# Mutating a minibinder against a glutaredoxin domain-containing protein

The target was a glutaredoxin domain-containing protein from Chytridiomycota incertae sedis.

Target sequence: MASAEVQKIVKDLINSNKVVVFSKSYCPYCKATKQLLTSLKIQFALLELDQVSNGSSIQDYIEELTGQRTVPNTFINGKSIGGNDKLQALNSSGQLTKLLQD

Starting binder sequence: SKEERVEARFQLRAVRAPARLGVTGVNVSALFRILAKALKTKMPVGEFRRALQKLLPGKPRAVNAIVRAYKRSLREVAEIERQ

A model of the two together, with the target as the first chain:
Amino acid sequence: MASAEVQKIVKDLINSNKVVVFSKSYCPYCKATKQLLTSLKIQFALLELDQVSNGSSIQDYIEELTGQRTVPNTFINGKSIGGNDKLQALNSSGQLTKLLQD
Amino acid sequence: SKEERVEARFQLRAVRAPARLGVTGVNVSALFRILAKALKTKMPVGEFRRALQKLLPGKPRAVNAIVRAYKRSLREVAEIERQ
């Protein structure tokens, strides 16, 4: 069970930022996700779970919320889109641009 | 631990302050690394502020709010040390 503080941190991040990426700095799929968003000039909040002391607790809570433990896990408008493959597919289909034009 | 809870509360306050002020696109991992280093080393407030200014250029209200959160966290650490 994630602590009250961890739950609040995650909820506040995903609800206060249009795009949030939960990532690990050494993961190639995470790099691909960050590169795609940067190339599209999309601002995003970024949390590198391997670089913060409570990263595993945050990851546990994200898994509880989404059913996905793996990184990257991208949230748009407070909802998990999933990993890099899903984000790339949304971009290729033109749906990512539409999702960001709320 | 009590120290881990202090750090988590600091993290929460540091995430909420920019959000309340409409600041977006924050590098949260860089922020959290600065918070952890600051608590571990009891970083002087001026040094902490300068590190935040680099992370959040042109956002003095957000920097000020996070500095206030740091001072609060230092008091929480001092309280633990008295126990």

All structures and binding effects described here were predicted by computation, and none was measured.

1. The first mutant combined S29D and R33K in the binder's second helix and ranked far worse than the starting design. S29 had lain against target L47 and E48, with a backbone hydrogen bond to target L46, while binder R33 had leaned on target Q51 and hydrogen-bonded to it. The mutant could not be placed reliably on the target. Aspartate brought a negative charge next to target E48, a plausible source of repulsion, but the shorter reach of lysine may also have mattered. The starting design remained the parent sequence.

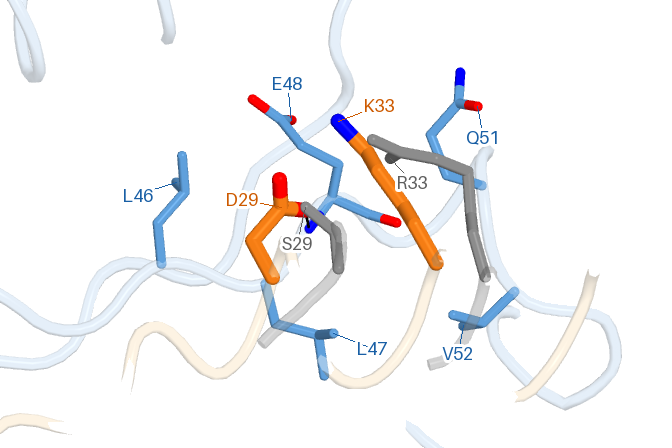
Binder mutations S29D and R33K are shown with target L46, L47, E48, Q51 and V52, with old side chains in gray, new ones in orange and target residues in blue. These views use one predicted model apiece and draw its polar contacts as dashes; a bond that most other predictions lack is treated as absent in the text.

2. S73A, in the binder's fourth helix, scored about level with the parent sequence. Neither serine nor alanine made lasting contact with the target. Alanine generally suits a helix better than serine does, but that brought no evident benefit here, and the mutation was not kept.

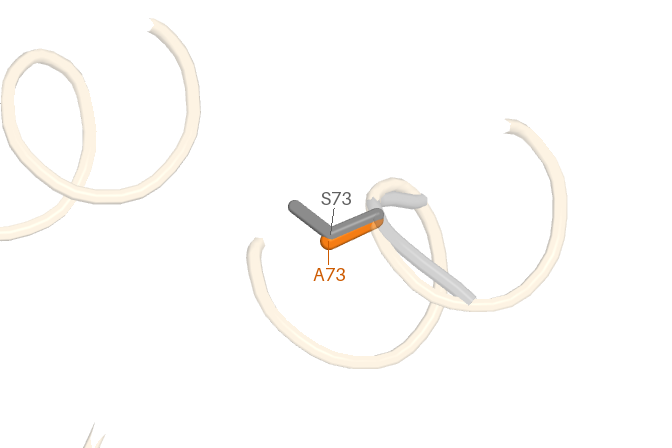
Binder mutation S73A is shown, with no target residue near enough to draw.

3. A mutant carrying V23I, in the loop after the binder's first helix, and Q53E, in its third helix, scored above the parent sequence. V23 had made no consistent contact with the target, whereas isoleucine, one carbon larger, just grazed target N17. Binder position 53 stayed out of the interface as either glutamine or glutamate. So faint a new contact explained little, and neither mutation could be credited separately. Both passed into the new parent sequence.

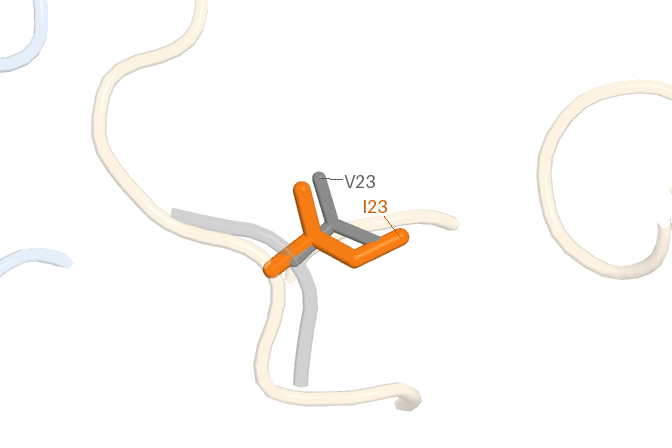
Binder mutation V23I is shown, with no target residue close enough to be included.

4. With L56F, in the loop following the binder's third helix, the design ranked better than the parent sequence. Neither side chain engaged the target, but elsewhere binder V28 gained a contact with target L46. The larger aromatic ring may have altered the binder's internal packing and so adjusted how the second helix was presented, although the contacts did not establish this. L56F was carried forward.

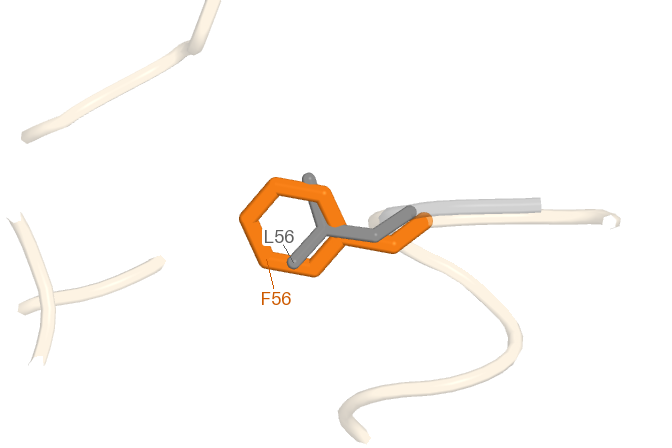
The view of binder mutation L56F has no target residue within drawing range.

5. S29Y, in the binder's second helix, scored far below the parent sequence. There, serine fitted against target L47 and E48 and formed a hydrogen bond to the backbone of E48. With tyrosine, no dependable binding arrangement emerged. Tyrosine also has a hydroxyl group, but carries it at the far end of a bulky ring, which probably could not fit where the binder ran so close to the target strand. Serine was retained.

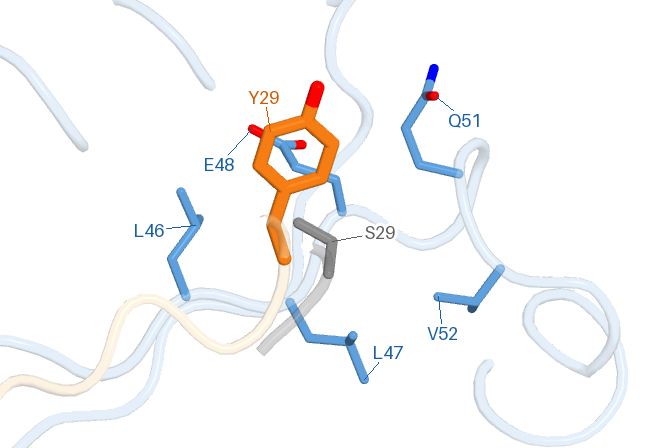
Binder mutation S29Y is shown beside target L46, L47, E48, Q51 and V52.

6. The mutant pairing L12I in the binder's first helix with V28L in its second ranked worse than the parent sequence. Isoleucine kept the contacts of binder L12 with target K8 and I9 and added target E5. Leucine at binder position 28 still met target L13, L46 and L47, preserved the backbone hydrogen bond to L46, and also reached target A45. Elsewhere, however, binder R9 lost its contact with target E5, and binder R16 came near the similarly positive target K8. The reshaped hydrophobic side chains may have nudged the first helix into a poorer position, so touching more residues did not amount to a better fit. Neither mutation was kept.

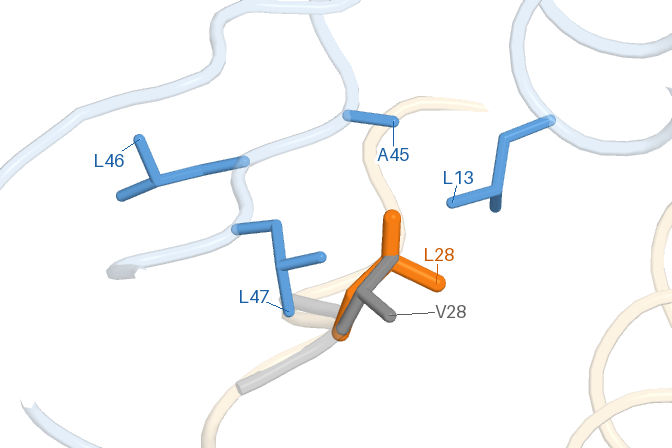
Binder mutation V28L is shown among target L13, A45, L46 and L47.

7. E3Y, near the start of the binder's first helix, and L55F, in its third helix, together scored far above the parent sequence. Neither position had a persistent contact with the target before or after, so the contacts did not account for this large gain. An aromatic side chain may have helped to support the binder's fold, but which mutation mattered was not resolved. Both joined the parent sequence.

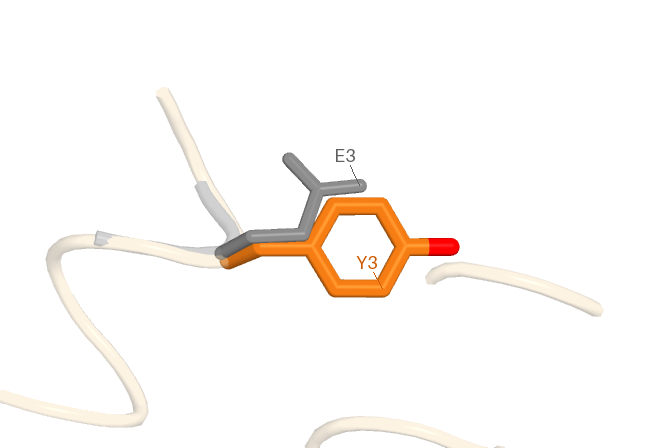
Binder mutation E3Y appears without target residues, as none lies close enough.

8. Mutating two neighbors in the binder's second helix, V28A and S29E, gave a design that ranked far worse than the parent sequence. V28 had nestled among target L13, L46 and L47, with its backbone bonded to L46, and binder S29 had held the adjoining stretch at target L47 and E48. The mutant had no convincing position on the target. Alanine removed much of a hydrophobic anchor, while glutamate put a longer, negative side chain beside target E48. Either could have been enough, and both were discarded.

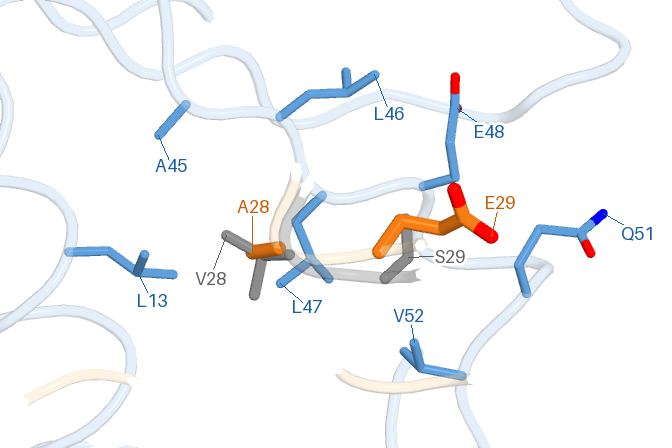
Binder mutations S29E and V28A are shown with target L13, A45, L46, L47, E48, Q51 and V52.

9. F32Y, also in the binder's second helix, scored far below the parent sequence. The phenylalanine ring had rested on target I9 and V52, and with tyrosine the placement of the whole binder became uncertain. The two side chains differ by only a hydroxyl group. A hydroxyl needs both room and a hydrogen-bonding partner, and this hydrophobic patch probably lacked one or both. Phenylalanine stayed.

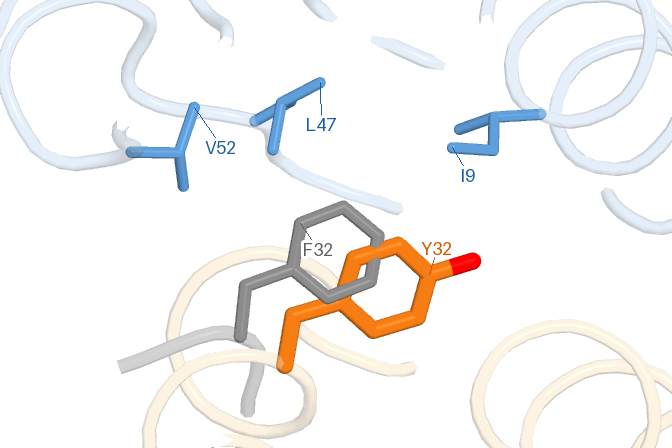
Binder mutation F32Y is shown against target I9, L47 and V52.

10. The combination of R16M in the binder's first helix and R33K in its second ranked worse than the parent sequence. R16 had lain against target D12 and formed a salt bridge with it, whereas uncharged methionine only brushed that residue. Lysine at binder position 33 maintained the contact with target Q51 and made a hydrogen bond to it. The lost salt bridge was therefore the likelier cause, though it was not tested alone. Because this mutant still docked with K33, it also pointed to S29D as the main problem in mutant 1. The parent sequence was unchanged.

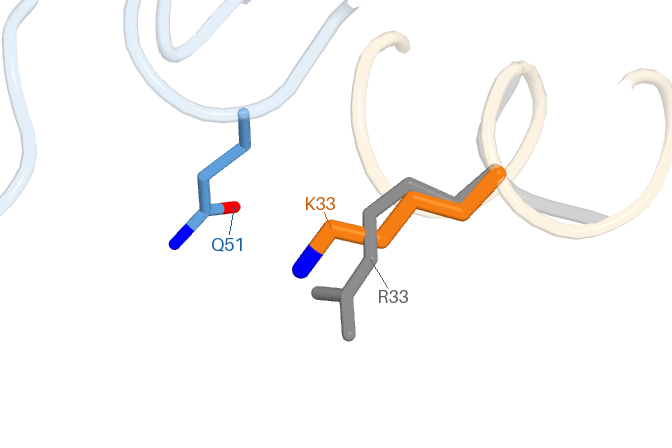
Binder mutation R33K is shown next to target Q51.

11. A mutant with L12H in the binder's first helix and R33G in its second scored far below the parent sequence. Histidine preserved leucine's contacts with target K8 and I9 and added a hydrogen bond to target D12, while glycine gave up the contact with target Q51. Binder Q11 gained a contact with target I9, but binder E7 lost its hydrogen bond to target S53, binder R16 no longer rested on target D12, and binder S29 drew away from target L47. A polar ring may have suited the hydrophobic I9 poorly, and glycine may have loosened the second helix. Neither mutation was adopted.

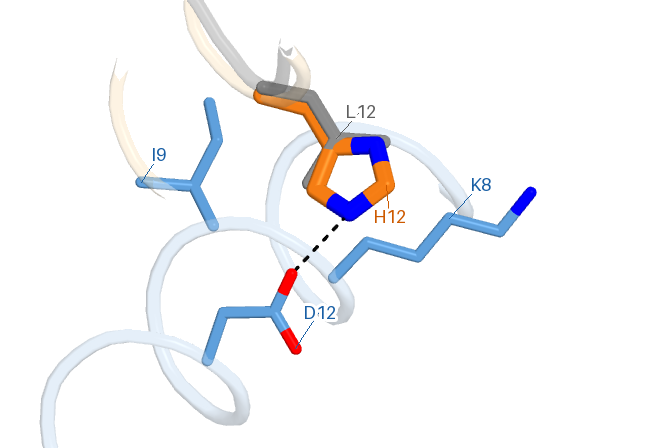
Binder mutation L12H is shown with target K8, I9 and D12.

12. R9K in the binder's first helix, together with V28I in its second, ranked about the same as the parent sequence. Lysine still touched target E5 but lacked the salt bridge that arginine had made. Isoleucine reproduced valine's contacts with target L13, L46 and L47, including the backbone hydrogen bond. Unless the two effects canceled, that salt bridge was dispensable and binder position 28 accepted an extra carbon. Isoleucine branches at the beta carbon as valine does, which may have made it a closer substitute than the leucine of mutant 6. The mutations were not carried forward.

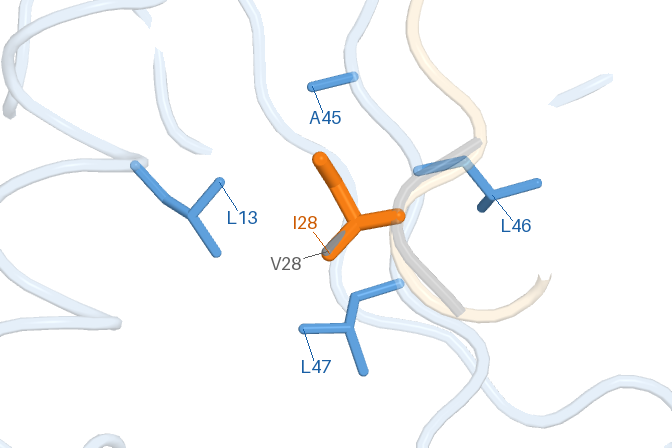
Binder mutation V28I is shown among target L13, A45, L46 and L47.

13. On its own, R33W in the binder's second helix scored far below the parent sequence. Arginine had lain along target Q51, but tryptophan made no stable contact with the target. Of the side chains tried here, only arginine and lysine reached Q51, which suggested that the site suited a long, flexible chain with a hydrogen-bond donor at its tip. Arginine was retained.

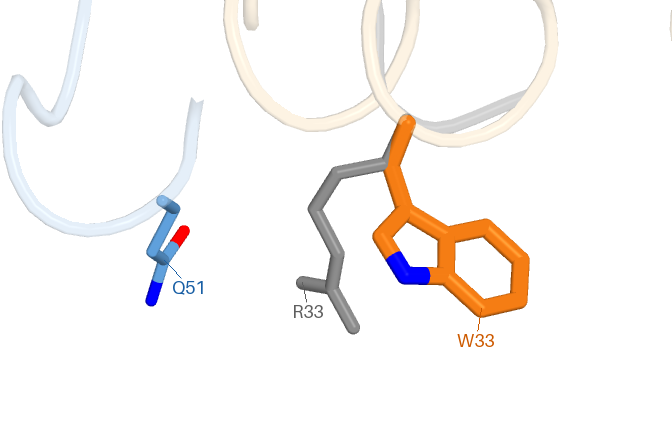
Binder mutation R33W is shown near target Q51.

14. The mutant joining I23G, in the loop after the binder's first helix, to S29D in its second helix ranked far worse than the parent sequence. I23 had made only glancing contact with target N17, while binder S29 had sat against target L47 and E48 and bonded to the E48 backbone. No trustworthy complex was obtained. Glycine may have made the loop too flexible, but every mutant that replaced S29, whether with aspartate, glutamate or tyrosine, had met the same fate. Crowding at that position, perhaps with repulsion for the acids, was the simplest shared explanation. Both mutations were dropped.

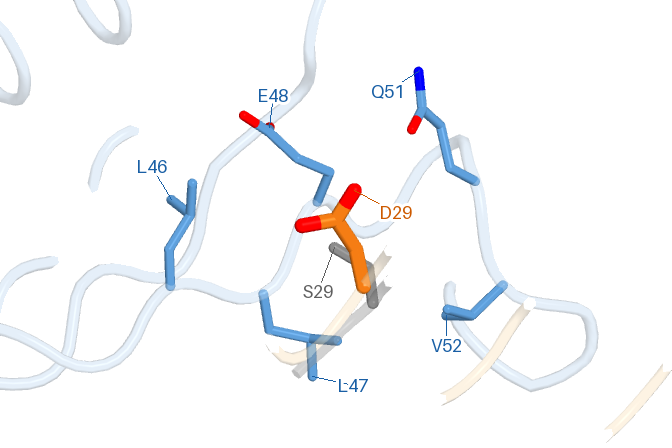
Binder mutation S29D is shown beside target L46, L47, E48, Q51 and V52.

15. G46S, in the binder's third helix, scored about even with the parent sequence. Neither residue formed a regular contact with the target, and the small added side chain appeared to be tolerated without helping. Glycine was kept.

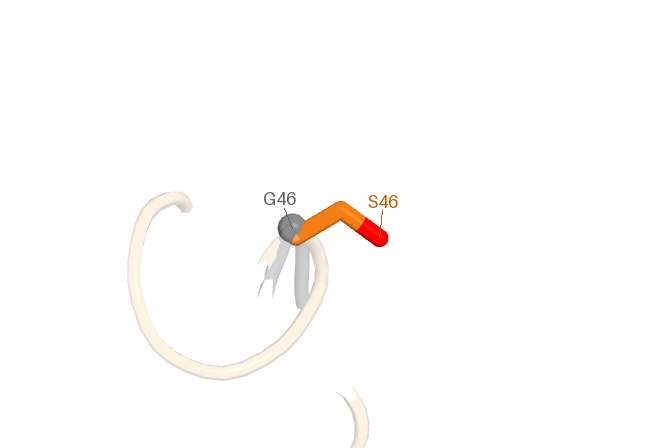
Binder mutation G46S is shown, with no target residue near enough to appear.

16. P18L, in the binder's first helix, ranked better than the parent sequence. Neither residue held a contact with the target, but the surrounding interface shifted. Binder V15 came against target D12, and binder T24 made a hydrogen bond to target Q43. Binder R16 lost its close packing with target D12, while keeping the salt bridge, and approached the positive target K8. Proline lacks the backbone NH used in helical hydrogen bonds, so leucine may have allowed the helix and the following loop to settle more favorably. The mutation was kept.

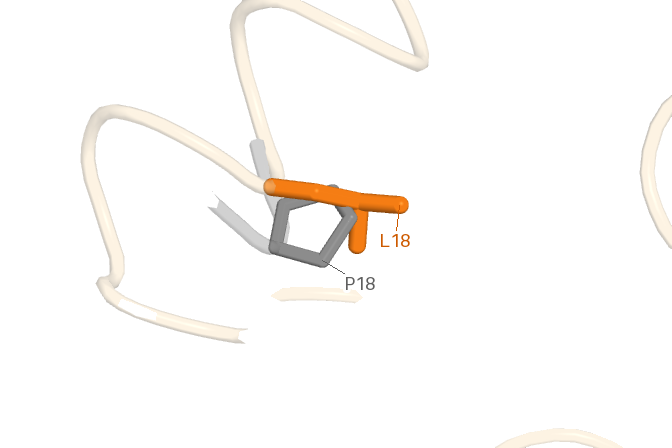
Binder mutation P18L is shown alone because no target residue lies within drawing range.

Mutant 16 was the best design overall. It carried E3Y, P18L, V23I, Q53E, L55F and L56F, ranked far better than the starting design, and had a confidently predicted interface.

Final binder sequence: SKYERVEARFQLRAVRALARLGITGVNVSALFRILAKALKTKMPVGEFRRALEKFFPGKPRAVNAIVRAYKRSLREVAEIERQ

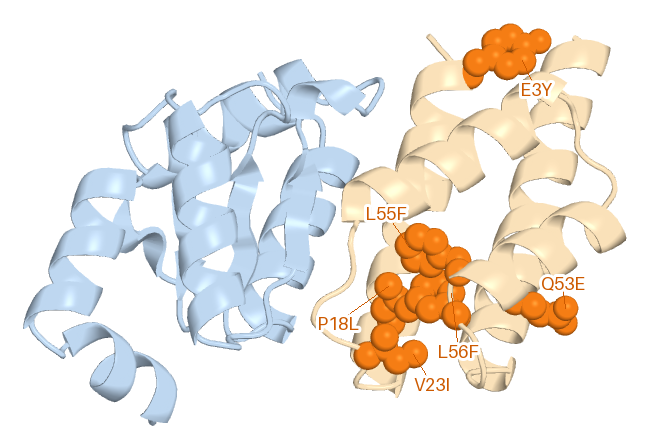
The whole final complex is shown with the target in pale blue, the binder in pale orange and the side chains that differ from the start as orange spheres.

For this target, the predictions favored a closely fitted hydrophobic center with polar contacts around it. In the binder's second helix, they favored valine, or apparently isoleucine, at position 28 against target L13 and L47, a small serine at 29 beside target E48, and phenylalanine at 32 over target I9 and V52. Position 33 suited a long, flexible hydrogen-bond donor, such as arginine, reaching target Q51. Backbone hydrogen bonds from binder V26 and V28 to target L46 tied this region to the target strand. In the first helix, leucine at 12 against target K8 and I9 and arginine at 16 paired with target D12 were preferred, though their replacements were tested only alongside other mutations. Hydrogen bonds from binder E7, Q11 and T24 to target S53, N54 and Q43, respectively, lined the edges but were never probed by mutating those residues.

The predictions disfavored bulky or acidic side chains at binder position 29, an added hydroxyl at 32 and tryptophan at 33. Less certainly, they disfavored alanine or leucine at 28, isoleucine or histidine at 12, loss of the charge at 16, and glycine at 23 or 33. Every gain came from positions with little or no direct target contact, so the predictions favored preserving the central contact residues while refining the binder around them.